# Substitutions in a minibinder against RDL2

The target was the mitochondrial thiosulfate sulfurtransferase RDL2 from Saccharomycetaceae.

Target sequence: MFKHSTGILSRTVSARSPTLVLRTFTTKAPKIYTFDQVRNLVEHPNDKKLLVDVREPKEVKDYKMPTTINIPVNSAPGALGLPEKEFHKVFQFAKPPHDKELIFLCAKGVRAKTAEELARSYGYENTGIYPGSITEWLAKGGADVKPKK

Starting binder sequence: SPSREVRMYRLLFRAQSLLLQMNPEKAAEINAAFRELLQGPDDEQVVRVGRRFDPAGGEARARRELAKLQ

Predicted complex (target, then binder):
């Protein structure tokens, strides 16, 4: 006979303890967008993607990147959790459908990370971040970028 | 001028933002509670969420904010 070893690594995933129902969760990483990729989206709008500026309205009044919607993450963290009708009452534009890729940006990229996490918690599974945000956009001449005819 | 309903949702956003600042380690729980609450807010549910995540002052603060909607 030549069988004399058995490798049993682990077949049992135990629930942790009696109180459990605990689950594990996996973190889906958002797509990371560059200046050139965002410029292309502004120049050639795409029905499947939406740029979301999460700065406060006062900041957006100073400069609004074309094609964006504004959903302020600090003053409205629950916005994407509203039903569609109530979202429209509060924001005066349509709530993004859940199958659209939401690409978040802010002034310097920090708030955009928070907004992306919140969006995933509300069922938006297809997300992106533009980390350079408005600071990089303006530094690279983004103020001159417009949708092409 | 915004309706009571719109003012309620803005109150809930402020409450959520404050609780996230106070308890960043409970962000998932806070976001889940507000996701449920935003579907149909009830004043007493707002008070209970405030007490749940801020036992020291959350109930009193929620009642003061709700009183401003009248």
């Amino acid at each position: 006979m030549f069988k004399h070893s058995t490798g049993i690594l682990s077949r049992t995933v135990s629930a942790r303890s009696p109180t459990l129902v605990l689950r594990t969760f996996t973190t889906k990483a958002p797509k990371i967008y560059t200046f050139d990729q965002v410029r292309n989206l502004v120049e050639h709008p795409n029905d499947k993607k939406l740029l979301v500026d999460v700065r406060e309205p006062k900041e957006v009044k100073d400069y609004k990147m074309p094609t964006t919607i504004n959903i302020p993450v600090n003053s409205a963290p629950g916005a994407l959790g509203l039903p569609e009708k109530e979202f429209h009452k509060v924001f005066q534009f349509a709530k993004p459908p859940h199958d659209k890729e939401l690409i978040f940006l802010c002034a310097k990229g920090v708030r955009a990370k928070t907004a992306e996490e919140l969006a995933r918690s509300y069922g938006y599974e297809n997300t992106g971040i533009y980390p350079g945000s408005i600071t990089e956009w303006l530094a690279k001449g983004g103020a001159d970028v417009k949708p092409k005819k | 001028s915004p309706s009571r309903e719109v003012r309620m949702y803005r109150l809930l956003f402020r409450a959520q933002s404050l609780l996230l600042q106070m308890n960043p380690e409970k962000a998932a729980e806070i976001n889940a509670a507000f996701r449920e609450l935003l579907q149909g807010p009830d004043d007493e549910q707002v008070v209970r969420v405030g007490r749940r995540f801020d036992p020291a002052g959350g109930e009193a603060r929620a009642r003061r904010e709700l009183a401003k909607l009248q």

All structures and binding effects described here were computed, not measured.

## Mutant 1: E5G and V6A

In the binder's first helix, E5 formed a salt bridge with target K89 and lay near the like-charged E86, while V6 rested against target K89 and V90. The predicted outcome of E5G with V6A was a large loss of binding relative to the reference, the best design so far, which remained the starting sequence. Neither new residue held a steady contact, and binder F13 lost target F91. The missing contacts probably mattered, as may glycine's tendency to loosen helices.

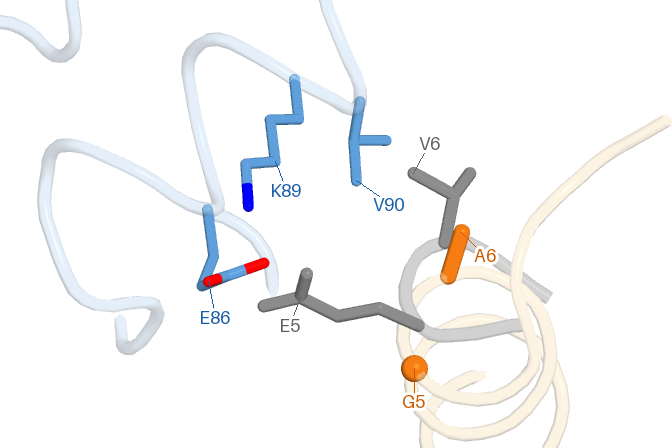
E5G and V6A near target E86, K89 and V90, with old side chains gray, new ones orange and target residues blue. Throughout, dashed lines are the polar contacts of just the one model drawn; the discussion ignores those that don't recur across predictions.

## Mutant 2: Q16G

Binder Q16, in the first helix, lay against target P77 and hydrogen-bonded to target Y122 and the G78 backbone. Predicted engagement of the target by the Q16G variant waned sharply. The mutant could not be placed reliably on the target. Glycine has no side chain to make those bonds, so the substitution probably removed an anchor.

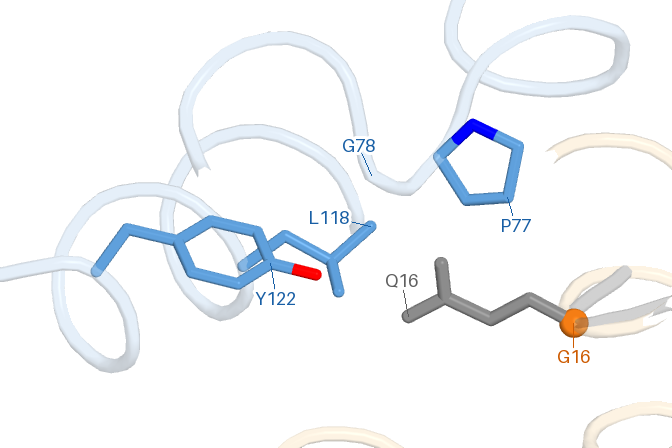
Q16G laid onto the reference pose, with target P77, G78, L118 and Y122.

## Mutant 3: V6W

V6W put a large aromatic ring where the binder's valine had met target K89 and V90. The variant's predicted affinity sank far below the reference. W6 retained only V90, the binder shifted, and its F13 lost target F91. The indole was probably too bulky to sit against this target helix in the original orientation.

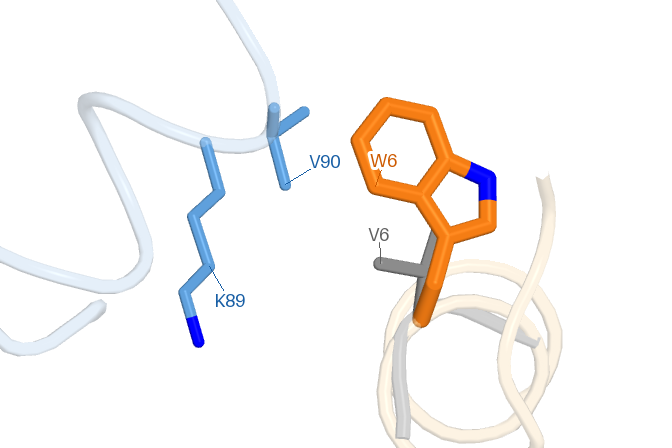
V6W beside target K89 and V90, with the old binder laid onto the new pose.

## Mutant 4: S17W

Binder S17, in the first helix, hydrogen-bonded to the backbone of target N74 and touched P77 in the same loop. The computed outcome of S17W was a loss of binding. W17 spread over target V73, N74, P77 and T114, while binder F13 gained target P77 and lost F91. Broader packing apparently did not repay the missing hydrogen bond and the altered seating of F13.

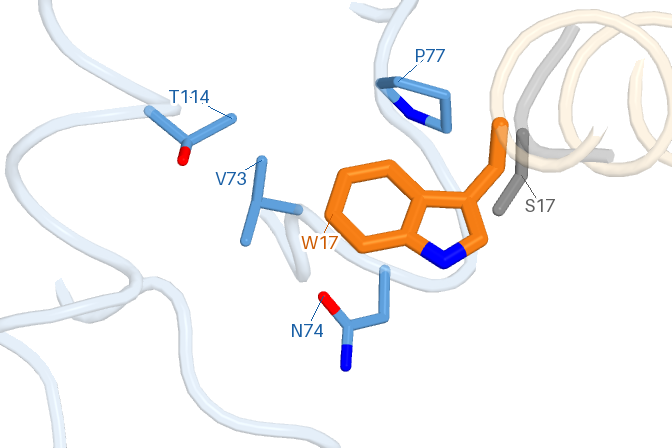
S17W with target V73, N74, P77 and T114.

## Mutant 5: F13Q and L38F

Binder F13, in the first helix, nestled among target A76, G78, A79, L82 and F91, and binder L38, in the second, shared G78 and L82. Modelled engagement by the F13Q/L38F variant fell steeply, and no dependable bound arrangement emerged. A polar amide would be a poor substitute for a ring on this nonpolar patch, although crowding by F38 could also have contributed.

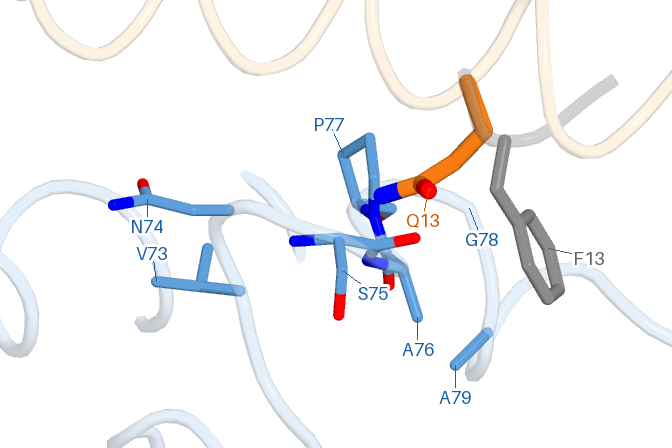
F13Q laid onto the reference pose, with the target stretch from V73 to A79.

## Mutant 6: E5R and S17A

E5R reversed the binder's charge beside target E86 and K89, and S17A removed the hydroxyl bonded to the target N74 backbone. The variant's expected affinity sank below the reference. R5 lay against target E86 without the former salt bridge to K89, and A17 kept only target P77. Relieving the repulsion from E86 seemingly did not offset the lost polar bonds.

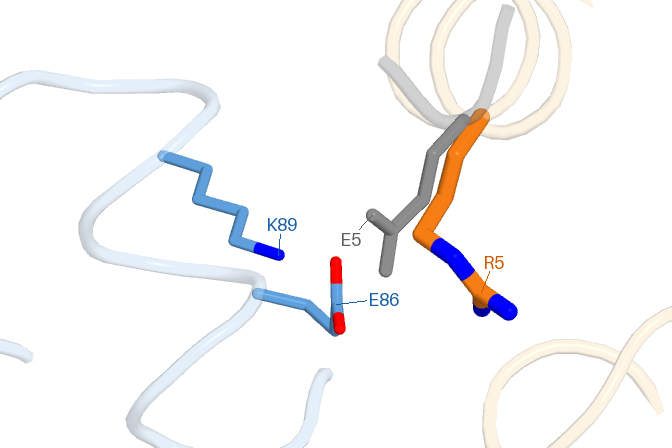
E5R with target E86 and K89.

## Mutant 7: R10V and A15L

In the binder's first helix, R10 only grazed target V90, and A15 had no lasting contact. The predicted outcome of R10V with A15L was no real change in binding. Neither new side chain settled against the target, so the added hydrophobic surface probably had nothing to cover. The substitutions were not retained.

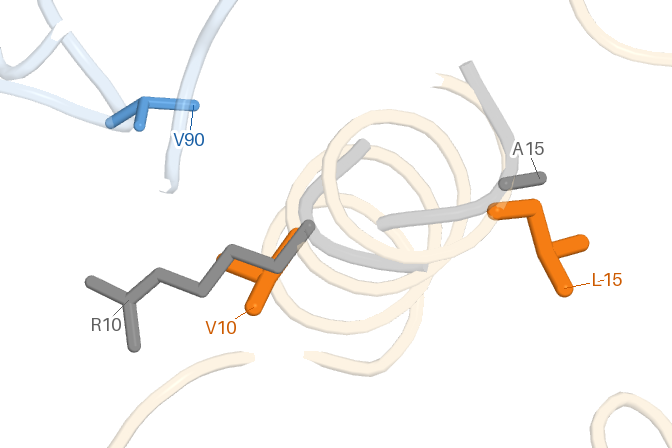
R10V and A15L with target V90.

## Mutant 8: V6I and F13A

V6I lengthened the binder side chain beside target K89 and V90, while F13A removed the ring that reached from the target's A76 loop to F91. Predicted engagement by this variant waned severely, and its position on the target was uncertain. A gap left by the ring seemed the likelier cause, but V6I was never tested alone.

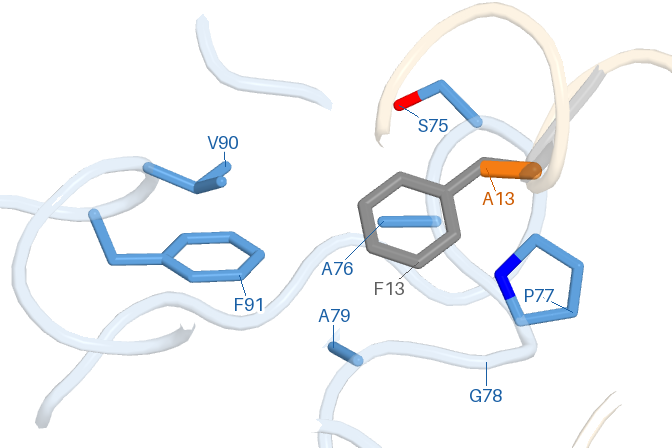
F13A laid onto the reference pose, with target S75 to A79, V90 and F91.

## Mutant 9: L38S

L38S placed a small polar residue where the binder's leucine had touched target G78 and L82. The variant's predicted affinity rose above the reference. S38 gave up that packing and hydrogen-bonded to the backbone of target G81. An accessible backbone group is a natural partner for a hydroxyl, which may explain the gain. This mutant became the reference.

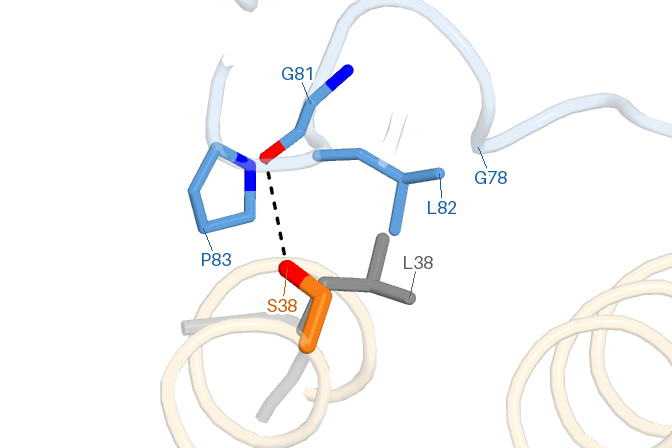
L38S with target G78, G81, L82 and P83.

## Mutant 10: V6L and Q39M

Binder V6 touched target K89 and V90, and Q39, in the binder's second helix, hydrogen-bonded to the target G81 backbone. The computed outcome of V6L with Q39M was a large loss of binding. L6 kept only V90, and M39 found no stable partner. Methionine lacks glutamine's amide, and leucine may have fitted less snugly than valine; either could have been responsible.

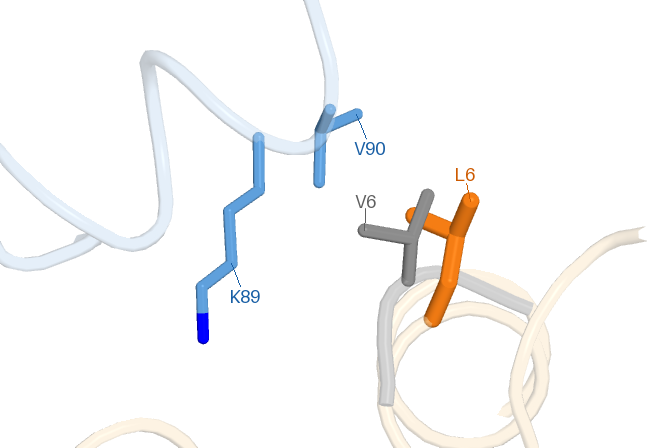
V6L with target K89 and V90.

## Mutant 11: E36P and S38L

In the binder's second helix, E36P replaced a residue with no steady hold on the target, and S38L restored leucine in place of the serine bonded to target G81. Predicted engagement by this variant intensified, and it became the reference. L38 now met target G78, G81, L82 and Y122, although binder V6 lost target V90.

Only E36P separated this design from the start, so the advance over that sequence belonged to the proline. Because P36 made no lasting target contact, it probably acted indirectly, perhaps by adjusting the helix that presented L38.

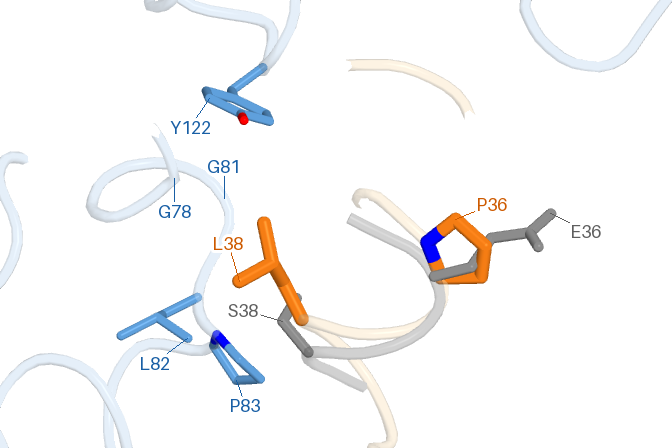
S38L and E36P with target G78, G81, L82, P83 and Y122.

## Mutant 12: R14L

R14L replaced an arginine in the binder's first helix that had no regular partner on the target. The variant's expected affinity dropped below the reference. L14 had no partner either, so the contacts did not explain the result.

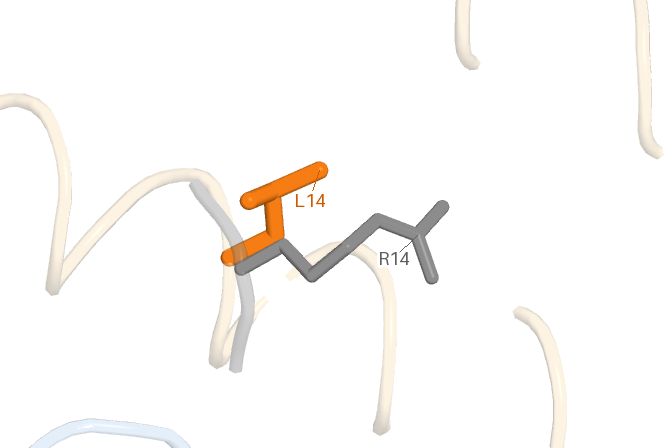
R14L, with no target residue near enough to be drawn.

## Mutant 13: E5H and S17Y

Binder E5 paired with target K89 near E86, while binder S17 bonded to the target N74 backbone and touched P77. The predicted outcome of E5H with S17Y was a large loss of binding. H5 touched and hydrogen-bonded to target E86, and Y17 lay on N74 and P77 without serine's bond. Binder F13, L20 and N31 lost target F91, P77 and L118, respectively, suggesting that the new rings disturbed the fit well beyond their own sites.

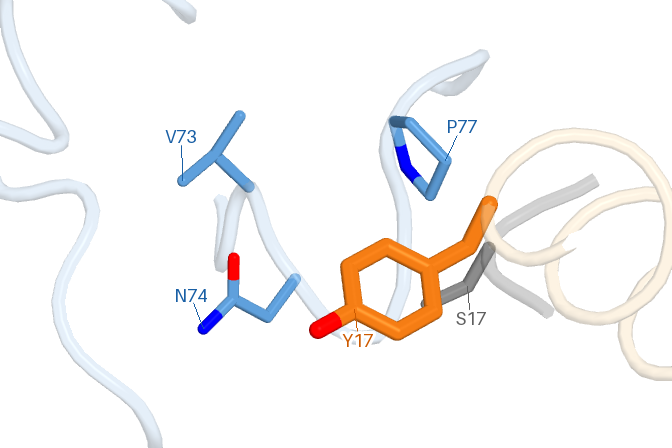
S17Y with target V73, N74 and P77.

## Mutant 14: F13A and S17A

These substitutions removed the binder's ring from the patch around target A79 and its hydroxyl from beside target N74. Modelled engagement by the double alanine variant weakened greatly, leaving no trustworthy pose. Mutant 6 had kept a defined pose despite S17A, which pointed to F13A as the likelier cause.

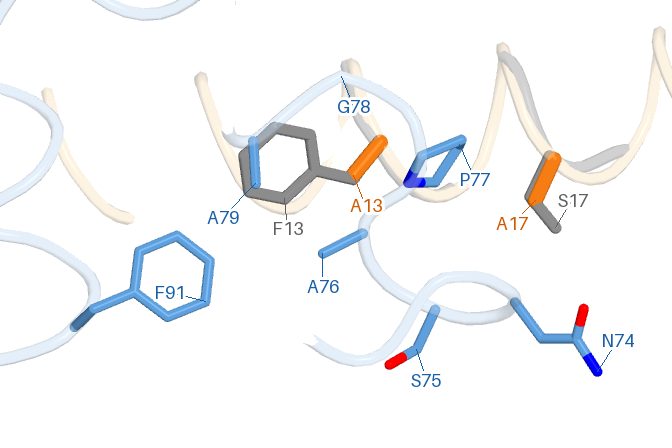
F13A and S17A laid onto the reference pose, with target N74 to A79 and F91.

## Mutant 15: Q39N

Q39N shortened by one methylene the binder side chain that bonded to the target G81 backbone and rested on P83. The variant's predicted affinity sank far below the reference. N39 merely brushed P83, and binder Q16 lost its bond to target G78, although binder V6 regained target V90. The amide apparently needed glutamine's full reach.

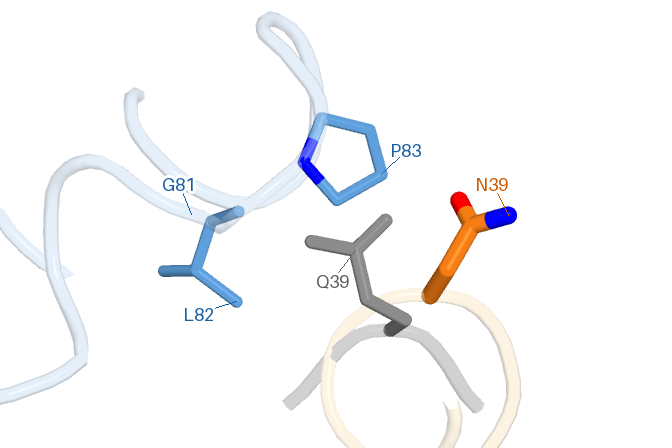
Q39N with target G81, L82 and P83.

## Mutant 16: L20F and N31Y

Binder L20, in the first helix, touched target P77, and binder N31, in the second, touched target L118. The computed outcome of L20F with N31Y was a large loss of binding. F20 left P77 and only skimmed target T114, while Y31 met target L118 and S121. Binder V6 regained target V90, but binder F13 exchanged target F91 for P77. One or both added rings may have displaced the central packing.

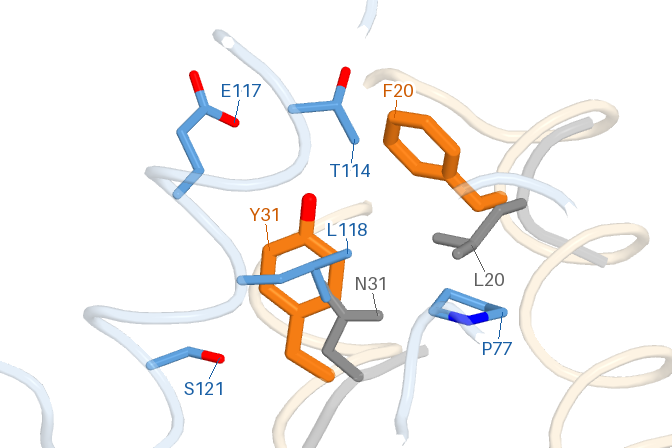
N31Y and L20F with target P77, T114, E117, L118 and S121.

## Mutant 17: N23Q and N31I

N23Q altered a binder loop residue without steady target contact, and N31I replaced the binder's polar amide beside target L118. Predicted engagement by this variant intensified, and both substitutions passed into the reference. I31 lay against target L118 and Y122, binder V6 recovered target V90, and Q23 remained unengaged. Isoleucine probably suited the nonpolar face of this target helix, though a contribution from N23Q could not be excluded.

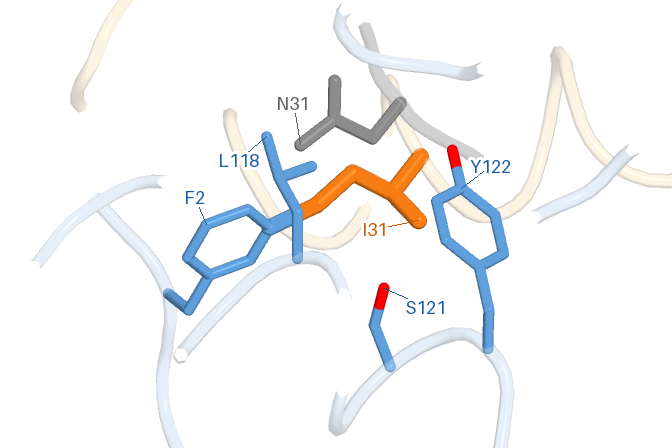
N31I with target F2, L118, S121 and Y122.

## Mutant 18: R10K and L38V

Binder R10 scarcely reached target V90, whereas binder L38 fitted against target G78, G81, L82 and Y122. The R10K/L38V variant's expected affinity fell far below the reference, and no reliable pose was found. Smaller size alone was an unlikely reason, since serine had served in mutant 9. Valine may have offered neither leucine's reach nor serine's hydrogen bond, but its effect was not separated from that of R10K.

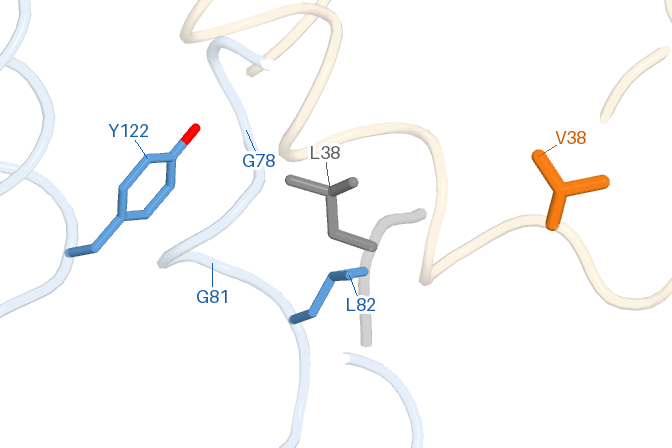
L38V laid onto the reference pose, with target G78, G81, L82 and Y122.

## Mutant 19: S17M and Q39R

Binder S17 and Q39 hydrogen-bonded to the target backbone at N74 and G81, and touched target P77 and P83, respectively. The predicted outcome of S17M with Q39R was a loss of binding. Both bonds disappeared, leaving M17 against target P18, N74 and P77, and R39 against P83. The binder shifted: its F13 gained target P77 and its I31 gained target S121, but its V6, F13 and L38 lost target V90, F91 and Y122, respectively. The backbone bonds had probably helped to hold the helices in register.

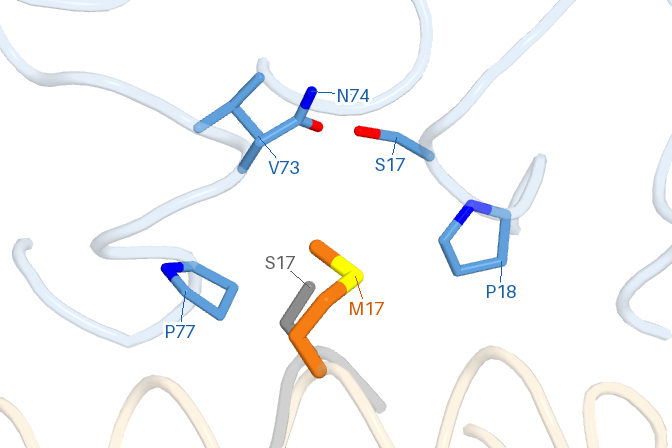
Binder S17M with target S17, P18, V73, N74 and P77, the old binder laid onto the new pose.

## The resulting design

Mutant 17 was the best design overall, differing from the start by N23Q, N31I and E36P. Its predicted binding was far better than that of the starting sequence, and its interface was modelled with confidence.

Final binder sequence: SPSREVRMYRLLFRAQSLLLQMQPEKAAEIIAAFRPLLQGPDDEQVVRVGRRFDPAGGEARARRELAKLQ

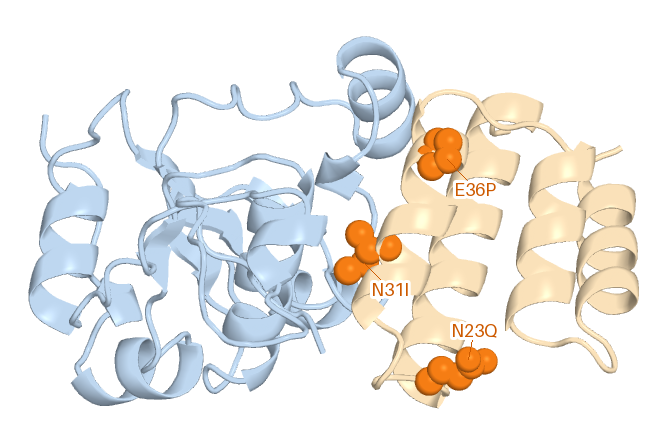
The whole final complex, with the target pale blue, the binder pale orange and the side chains that differ from the start as orange spheres.

## What this target wants from a binder

The predictions favored a nonpolar center, with binder F13 on target A76, G78, A79, L82 and F91, surrounded by precisely placed hydrogen bonds. Binder Q16, S17 and Q39 reached the target backbone at G78, N74 and G81, respectively, and every mutant that replaced one of them fared worse. Near the start of the first helix, the preference was for an acidic E5 facing target K89 and a compact V6 beside it. Binder Y9, on target L82, E86 and V90, and binder R35, bonded to the target S121 backbone, also belonged to the interface but were never varied.

In the binder's second helix, the predictions favored proline at 36 and, in company with N23Q, isoleucine at 31 against target L118 and Y122. Position 38 accepted either leucine for packing or serine for hydrogen bonding. The changes predicted to be worth avoiding were removing the ring at 13, shortening the amide at 39, replacing R14 with leucine, and adding bulk at 6 or 17, where large side chains repeatedly coincided with binder F13 parting from target F91.